The target is 3-oxoacyl-ACP reductase from a Clostridiales bacterium.

Target sequence: MKSVITGASGAIGGAIAKAFAKRGDNLALLYNANEESVRALAEEVAAYGVMVVVKKVDLQDAVATEAALAELEREFGAPDVLVNAAGVSVVGPVFDTSAEDWDRVFAVNARSVFLCSKWAARNMIYGGKIVSISSIWGSRPASCEAAYAASKAAVESFTKSFAKEVGSLGITVNAIAAGMIDTKMNACFTAEEKAAFVENLAVKRIGTPEDVANAALFLTGEGASYISGAVLSVDGGM

Starting binder sequence: MSDSDVIRFRLKNGKELEIDLERIRKVLAESDDPDEALVSLFRFYIRMIYLFGGSDSEGLQELQDAMREMRRERRR

Structure prediction before any mutation:
């Protein structure tokens, strides 16, 4: 299989890349910043004996995104799988959120999903799988996350609508709504803070990037061919 | 002002959680990407208050005020 992953330098995107390489997928890893992280990832996953292409793209730029996808088509070919894992956050009251912050969040979190999914589906002439990383906060937003939550709600709605359009082409379109996922920032939180959070989960641990990657493996496997338009919560029963 | 460096909020189970703002400032000062670290830290606390806080709107307001202050400090 050939799999394209946006946000590959992030914790979730990186875990998905590792899981897919272990499955034997050839990978195209799209990133914008942190070239060292994505290059280290590419070396690690290449050890599984798969082809790895790395492509820098600023998903805030629609023209650059479309150009990068056209180049990727020539260098990597038609994808069997697309994972939309790129995302940015903004936090603060609406009254402190600039129009520029709003536009940036939507361009990266929502418009890039539209552009990449459109491109992928046009090239999936033998069918395929599209999975987008959403958040439980898209349907259950907290205070001070309006732009972020709205962008993730848009991803979920796009997923449901696009699944209906491309199902007859043998393409499934699903989303993973992630809960609290353990990332590099966990070192910043005290043991008491972590314990307080875990006490309120049904599954008594914080989720890992690998928990999300396992869901992505399932949704992109043959066993998931009748699952389309779904939003799968990976949130420990929160 | 050390008294203004701690935010306390009450969880639904009756326990009180303390957020140490000076620790957060140190994390930001040592971070390679302080703006992203600020977003990640305050997002975690806002979500905790939303999910697990009682009716403690004072803790949320204090957290918002602290976030505004830290953003101002970083612009200087």
């Amino acid at each position: 299989m050939k799999s394209v992953i946006t946000g590959a330098s992030g914790a979730i995107g990186g875990a998905i890349a590792k899981a897919f390489a272990k499955r034997g997928d050839n990978l195209a890893l799209l990133y914008n910043a942190n070239e060292e992280s994505v290059r280290a990832l590419a070396e690690e996953v290449a050890a599984y004996g798969v082809m790895v292409v790395v492509k820098k793209v600023d998903l805030q730029d629609a023209v650059a995104t479309e150009a990068a996808l056209a180049e990727l088509e020539r260098e990597f070919g038609a994808p069997d799988v697309l994972v939309n894992a790129a995302g940015v956050s903004v936090v603060g009251p609406v009254f402190d959120t600039s129009a520029e912050d709003w536009d940036r969040v939507f361009a990266v979190n929502a418009r890039s999903v539209f552009l990449c999914s459109k491109w992928a589906a046009r090239n999936m002439i033998y069918g395929g799988k599209i999975v987008s990383i959403s958040s439980i906060w898209g349907s259950r937003p907290a205070s001070c996350e309006a732009a972020y939550a709205a962008s993730k709600a848009a991803v979920e709605s796009f997923t449901k609508s696009f699944a209906k359009e491309v199902g007859s082409l043998g393409i499934t379109v699903n989303a993973i709504a992630a809960g609290m996922i353990d990332t590099k920032m966990n070192a910043c939180f005290t043991a008491e803070e972590k314990a307080a959070f875990v006490e309120n989960l049904a599954v008594k641990r914080i989720g890992t990037p690998e928990d999300v990657a396992n869901a992505a493996l399932f949704l992109t496997g043959e066993g998931a061919s009748y699952i389309s338009g779904a939003v799968l919560s990976v949130d420990g029963g929160m | 002002m050390s008294d203004s460096d701690v935010i306390r909020f009450r969880l639904k189970n009756g326990k009180e959680l303390e957020i140490d703002l000076e620790r957060i400032r140190k994390v930001l000062a040592e971070s390679d990407d302080p703006d992203e670290a600020l977003v990640s830290l305050f997002r975690f606390y806002i979500r905790m208050i939303y999910l697990f806080g009682g009716s403690d709107s004072e803790g949320l307001q204090e957290l918002q005020d602290a976030m505004r202050e830290m953003r101002r400090e970083r612009r200087r």

All structures and outcomes here are computed, and none has been confirmed by experiment.

The first candidate makes the replacements L41I and F52T in the binder's second helix, where Leu41 rests against target Cys188 and Phe189, and Phe52 against target Phe197 and Asn200. It scores above the starting design and becomes the template. Ile41 keeps both partners and adds Met185, while Thr52 only grazes Asn200. The branched side chain may fit this hydrophobic patch better, although neither replacement is tested alone.

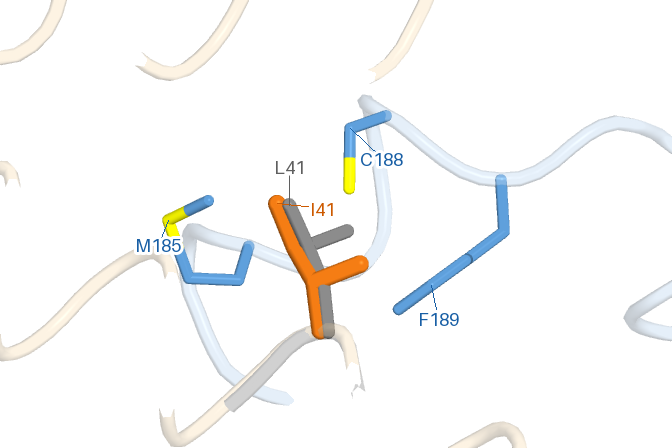
L41I beside target Met185, Cys188 and Phe189, with the old side chain gray, the new one orange and target residues blue. In every panel, a dashed line is a polar contact in that particular model; some don't hold up in repeat predictions, and the text doesn't count them.

The next candidate combines R43Q and M67L. Binder Arg43 hydrogen-bonds to target Ser89 and lies against Glu145, and Met67, in the third helix, touches the target loop at Val91 and Gly92. The result is a predicted gain, and both replacements enter the template. Gln43 hydrogen-bonds to Ser89 and Glu145, and Leu67 retains Val91. Either the added hydrogen bond or a less flexible hydrophobic side chain could be responsible.

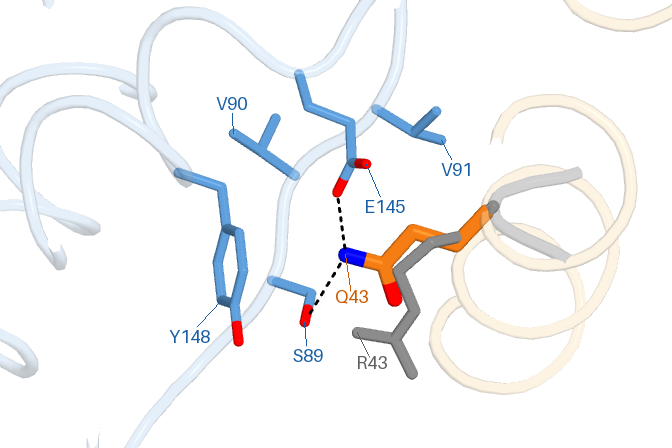
R43Q with target Ser89, Val91 and Glu145.

T52R and Q64H alter binder Thr52, which skims target Ala196 and Asn200, and Gln64, which sits against target Pro93 and Cys144. This candidate scores far below the template. Arg52 forms a salt bridge with Glu199 and a hydrogen bond to the Ala196 backbone, His64 keeps the old partners, and binder Met48 shifts from Glu193 to Ala196. These contacts do not explain the loss.

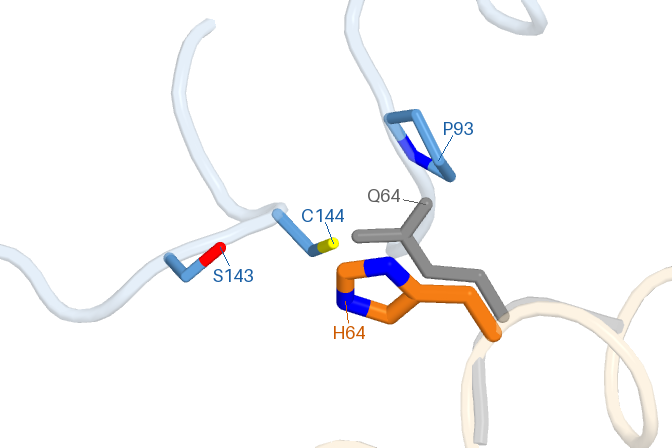
Q64H with target Pro93, Ser143 and Cys144.

Q43R restores arginine where binder Gln43 bonds to target Ser89 and Glu145, and Q64I changes the residue facing target Pro93 and Cys144. The candidate scores level with the template, which is retained. Arg43 bonds only to Ser89, and Ile64 occupies the same site as glutamine. Unless the two effects cancel, the bond to Glu145 matters little, which would point to Leu67 as the source of the earlier gain.

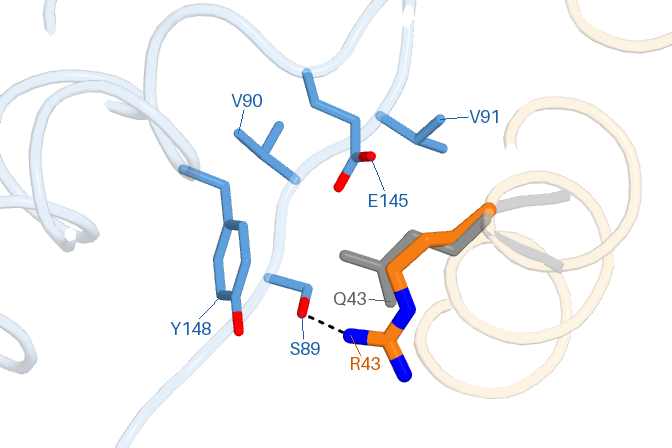
Q43R with target Ser89, Val91 and Glu145.

S40N and T52Q replace binder Ser40, which contacts target Met185, and Thr52, at the fringe of target Ala196 and Asn200. No appreciable change is predicted. Asn40 loosens the Met185 contact, while Gln52 hydrogen-bonds to Glu199 and the Ala196 backbone. As with arginine, new polar contacts from position 52 come with no net benefit, perhaps because water competes for these groups.

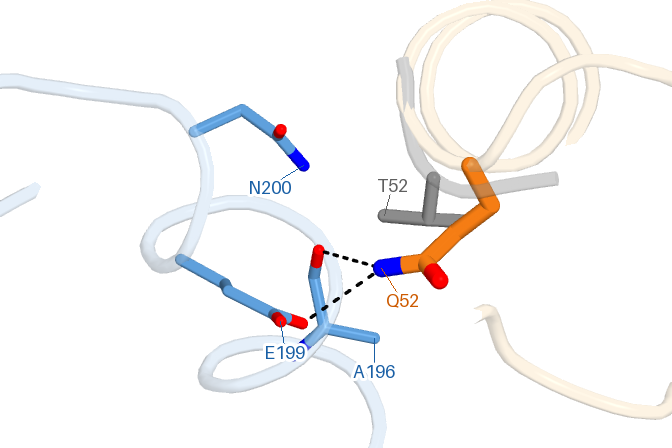
T52Q with target Ala196, Glu199 and Asn200.

Another candidate pairs F44V with R68E. Binder Phe44 nestles among target Met180, Phe189, Glu193 and Phe197, and Arg68 forms a salt bridge with target Asp96. A large predicted loss follows. Val44 no longer reaches Glu193 or Phe197, and Glu68 brings a negative charge close to Asp96. An underfilled hydrophobic site and charge repulsion probably both contribute.

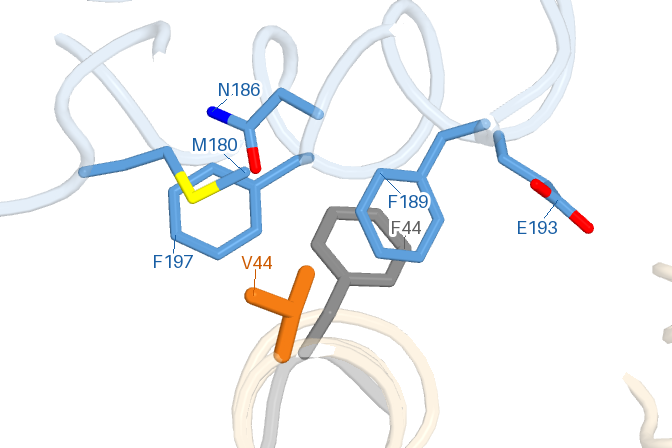
F44V with target Met180, Phe189, Glu193 and Phe197.

I41K changes the binder isoleucine lying on target Cys188 and Phe189, while Q43R again replaces the glutamine bonded to target Ser89 and Glu145. The pair is computed to be strongly unfavorable. Lys41 stays on its patch and hydrogen-bonds to the Cys188 backbone, but neighboring binder residues lose contact with Val90, Met185 and Glu192. Since Q43R was tolerated alongside Q64I, the likelier cause is the lysine charge on a nonpolar surface.

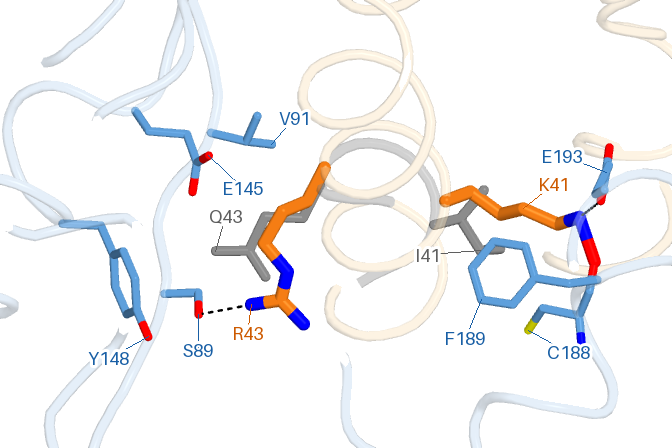
I41K and Q43R with target Ser89, Glu145, Cys188 and Phe189.

V39T and S40A modify adjacent binder residues, Val39 along the target loop from Ser89 to Val91 and Ser40 against target Met185. The computed effect is neutral. Both new residues keep the same partners, suggesting that these small side chains can gain or lose a hydroxyl at little cost.

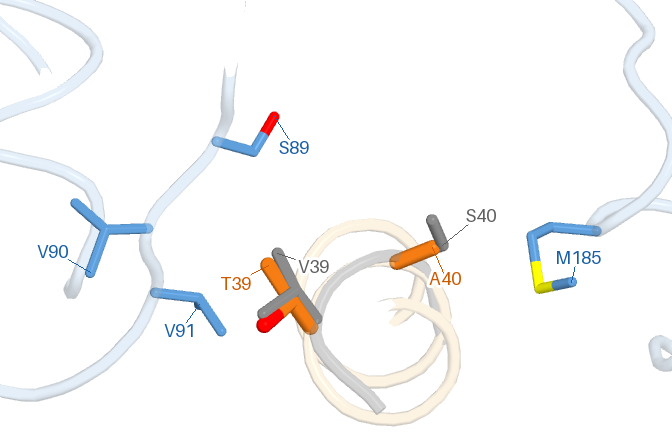
V39T and S40A with target Ser89, Val90, Val91 and Met185.

R23K and R71H replace two binder arginines. Arg23, in the first helix, forms a salt bridge with target Glu193 and bonds to the Cys188 backbone, while Arg71, in the third, bonds to the backbone of target Val91. The candidate scores below the template. Lys23 preserves the backbone bond but not the salt bridge, and His71 makes no lasting contact. Arginine's reach and multiple hydrogen-bond donors may be needed at one or both sites.

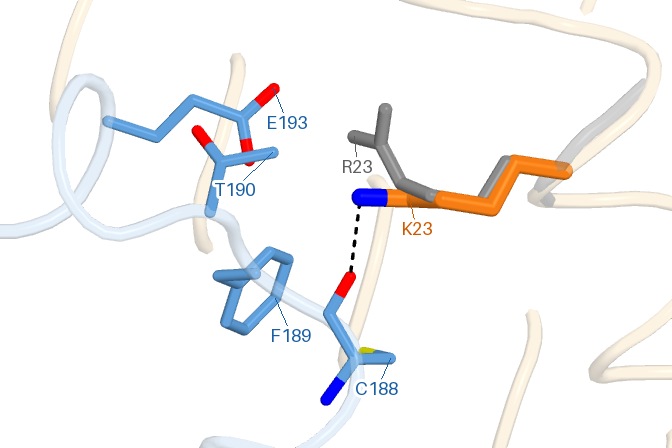
R23K with target Cys188, Thr190 and Glu193.

F44Y and R47M act on the middle of the second helix, where binder Phe44 fills the site between target Met180, Phe189 and Phe197, and Arg47 lies against target Trp137 and pairs with Glu145. The outcome is a predicted loss. Tyr44 loses Glu193 and Phe197, while Met47 touches Trp137, Met180, Phe197 and Met238 but cannot form the salt bridge. The added hydrophobic contact apparently fails to compensate for what is given up.

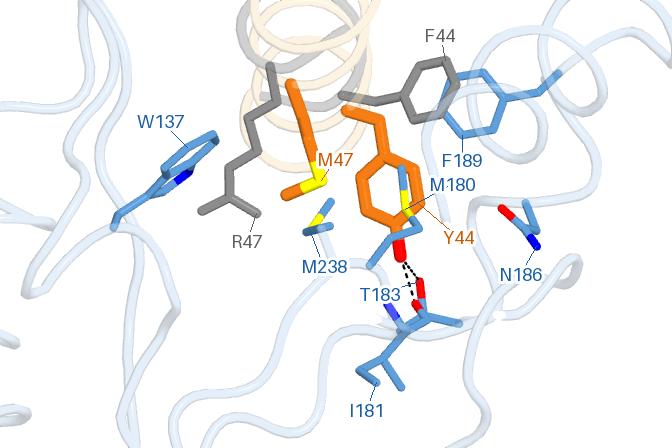
R47M and F44Y with target Trp137, Met180, Phe189 and Met238.

I46F and M48L replace binder Ile46, which touches target Ser143 and Cys144, and Met48, which touches target Glu193 and Phe197. This candidate is computed to be favorable and becomes the template. Phe46 spans Val91 and Cys144, Leu48 meets Ala196 and Phe197, and binder Arg47 gains contact with Ala142. Each new residue trades a polar neighbor for a nonpolar one, a plausible basis for their joint gain.

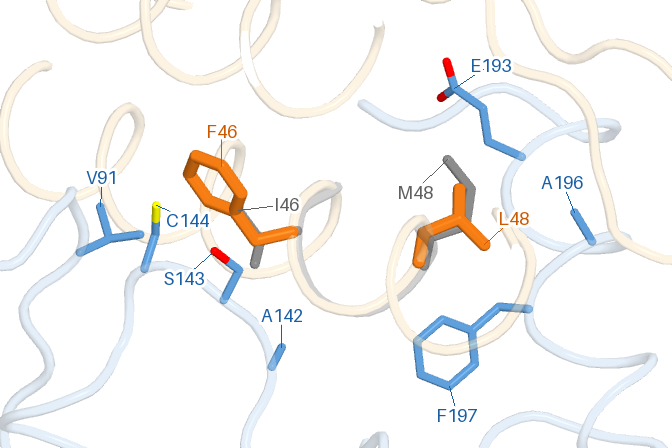
I46F and M48L with target Val91, Cys144, Ala196 and Phe197.

In the binder's first helix, E22N changes a residue with no persistent target contact, and V27Q changes one that touches target Cys188. The score is essentially unchanged. Asn22 remains unengaged, and Gln27 keeps its contact while adding a hydrogen bond to the Cys188 backbone, which may only repay the cost of shedding water.

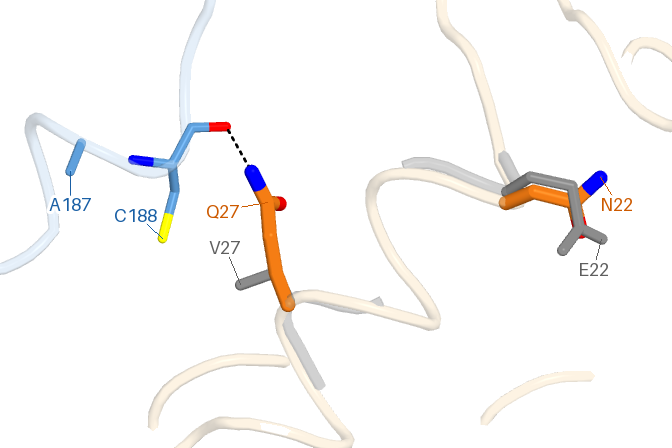
V27Q and E22N with target Ala187 and Cys188.

V27Q, at the same Cys188 contact, is next combined with I7V, in a first-strand binder position clear of the target. This candidate also scores on a par with the template. Gln27 repeats its backbone bond and Val7 makes no contact, supporting the view that position 27 accepts either valine or glutamine.

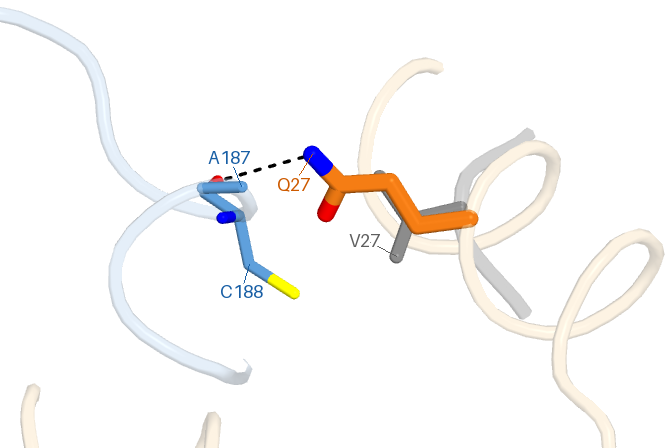
V27Q with target Ala187 and Cys188.

E18V replaces a second-strand binder residue that just brushes target Glu193, and L28I a first-helix residue without a stable target partner. Neither gain nor loss is predicted. Val18 remains marginal and Ile28 stays off the interface, so they probably have little opportunity to influence it.

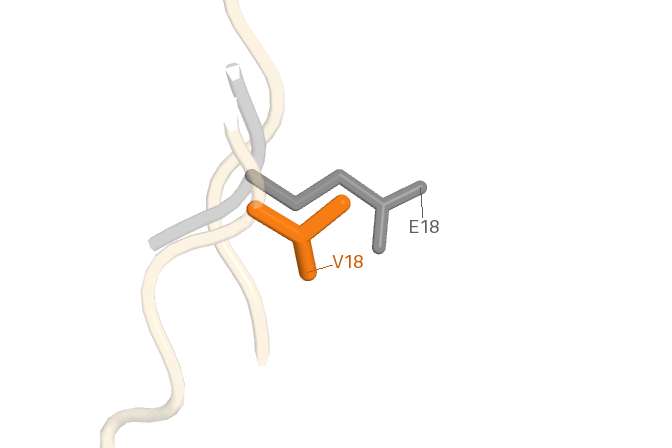
E18V, with no target residue near enough to be drawn.

G54A, in a binder loop, and E62R, in the third helix, alter residues that do not engage the target. The candidate scores about the same as the template. Neither new side chain finds a partner, which likely explains why even a charge reversal is tolerated.

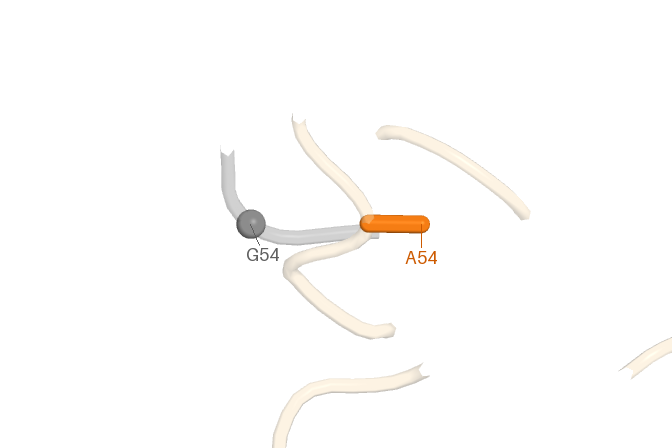
G54A, with no target residue close enough to show.

F44M and R47Y return to binder Phe44, among target Met180, Phe189, Glu193 and Phe197, and Arg47, which contacts target Trp137 and Ala142 and pairs with Glu145. The predicted loss is large. Met44 keeps only Met180 and Phe189, while Tyr47 lies against Ile136, Trp137, Phe197 and Met238 without a salt bridge. Binder Ile41 and Leu51 also lose Phe189 and Trp137, respectively, suggesting that the disturbance spreads along the helix.

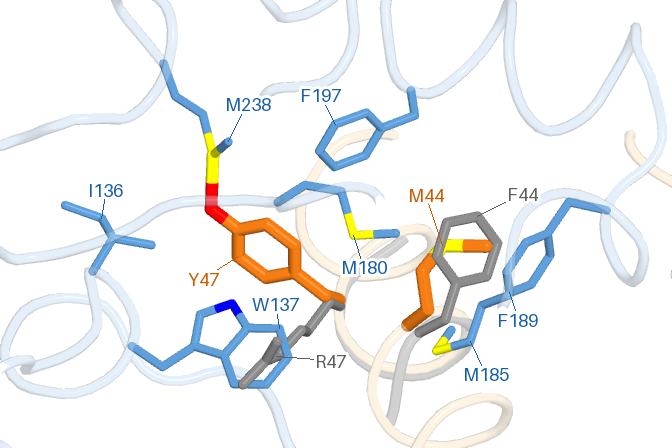
R47Y and F44M with target Trp137, Met180, Phe189, Phe197 and Met238.

R47L and Y50E replace the binder arginine paired with target Glu145 and the tyrosine resting on target Trp137 and Ala142. The combination is computed to be unfavorable. Leu47 touches Trp137 and Phe197, and Glu50 retains only Ala142. Loss of the salt bridge is common to all the replacements of Arg47 and is a likely cause, although removing the aromatic contact with Trp137 may also matter.

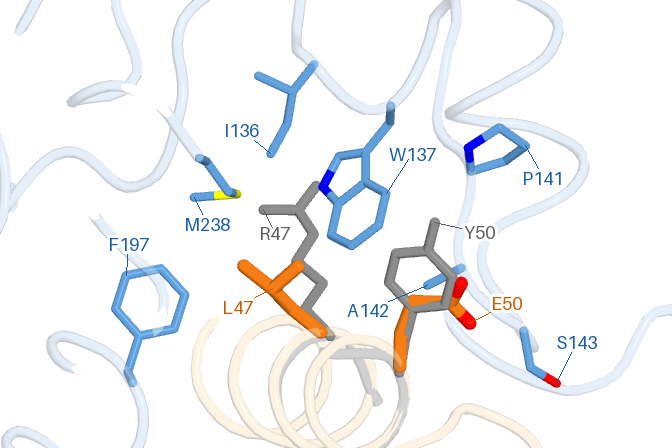
R47L and Y50E with target Trp137, Ala142 and Phe197.

The best design carries L41I, R43Q, I46F, M48L, F52T and M67L. It scores far above the starting design, and its interface is predicted with confidence.

Final binder sequence: MSDSDVIRFRLKNGKELEIDLERIRKVLAESDDPDEALVSIFQFYFRLIYLTGGSDSEGLQELQDALREMRRERRR

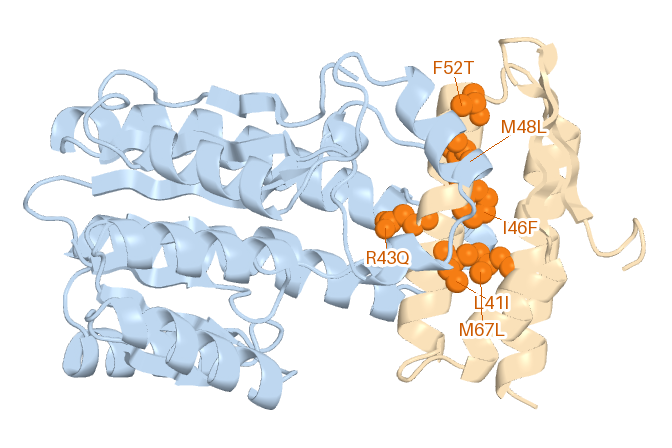
The final complex, with the target pale blue, the binder pale orange and the side chains that differ from the start as orange spheres.

For this target, the predictions favor a hydrophobic face on the binder's second helix: isoleucine at 41 against target Met185, Cys188 and Phe189, phenylalanine at 44 reaching from Met180 to Phe197, phenylalanine at 46 between Val91 and Cys144, and leucine at 48 against Ala196 and Phe197. They also favor Tyr50 beside target Trp137 and, from the third helix, Leu67 on Val91. Arginine is preferred at binder positions 23, 47 and 68, opposite target Glu193, Glu145 and Asp96, and at 71, beside the Val91 backbone. Binder positions 27, 39, 40 and 43 tolerate the alternatives tried, and a small threonine suffices at 52.

The predictions argue against lysine at binder position 41, an acidic residue facing target Asp96, arginine at 52 together with histidine at 64, and replacing Phe44 or trading the Arg47 salt bridge for hydrophobic contact. Because every candidate changes two residues, these preferences for individual positions remain inferences.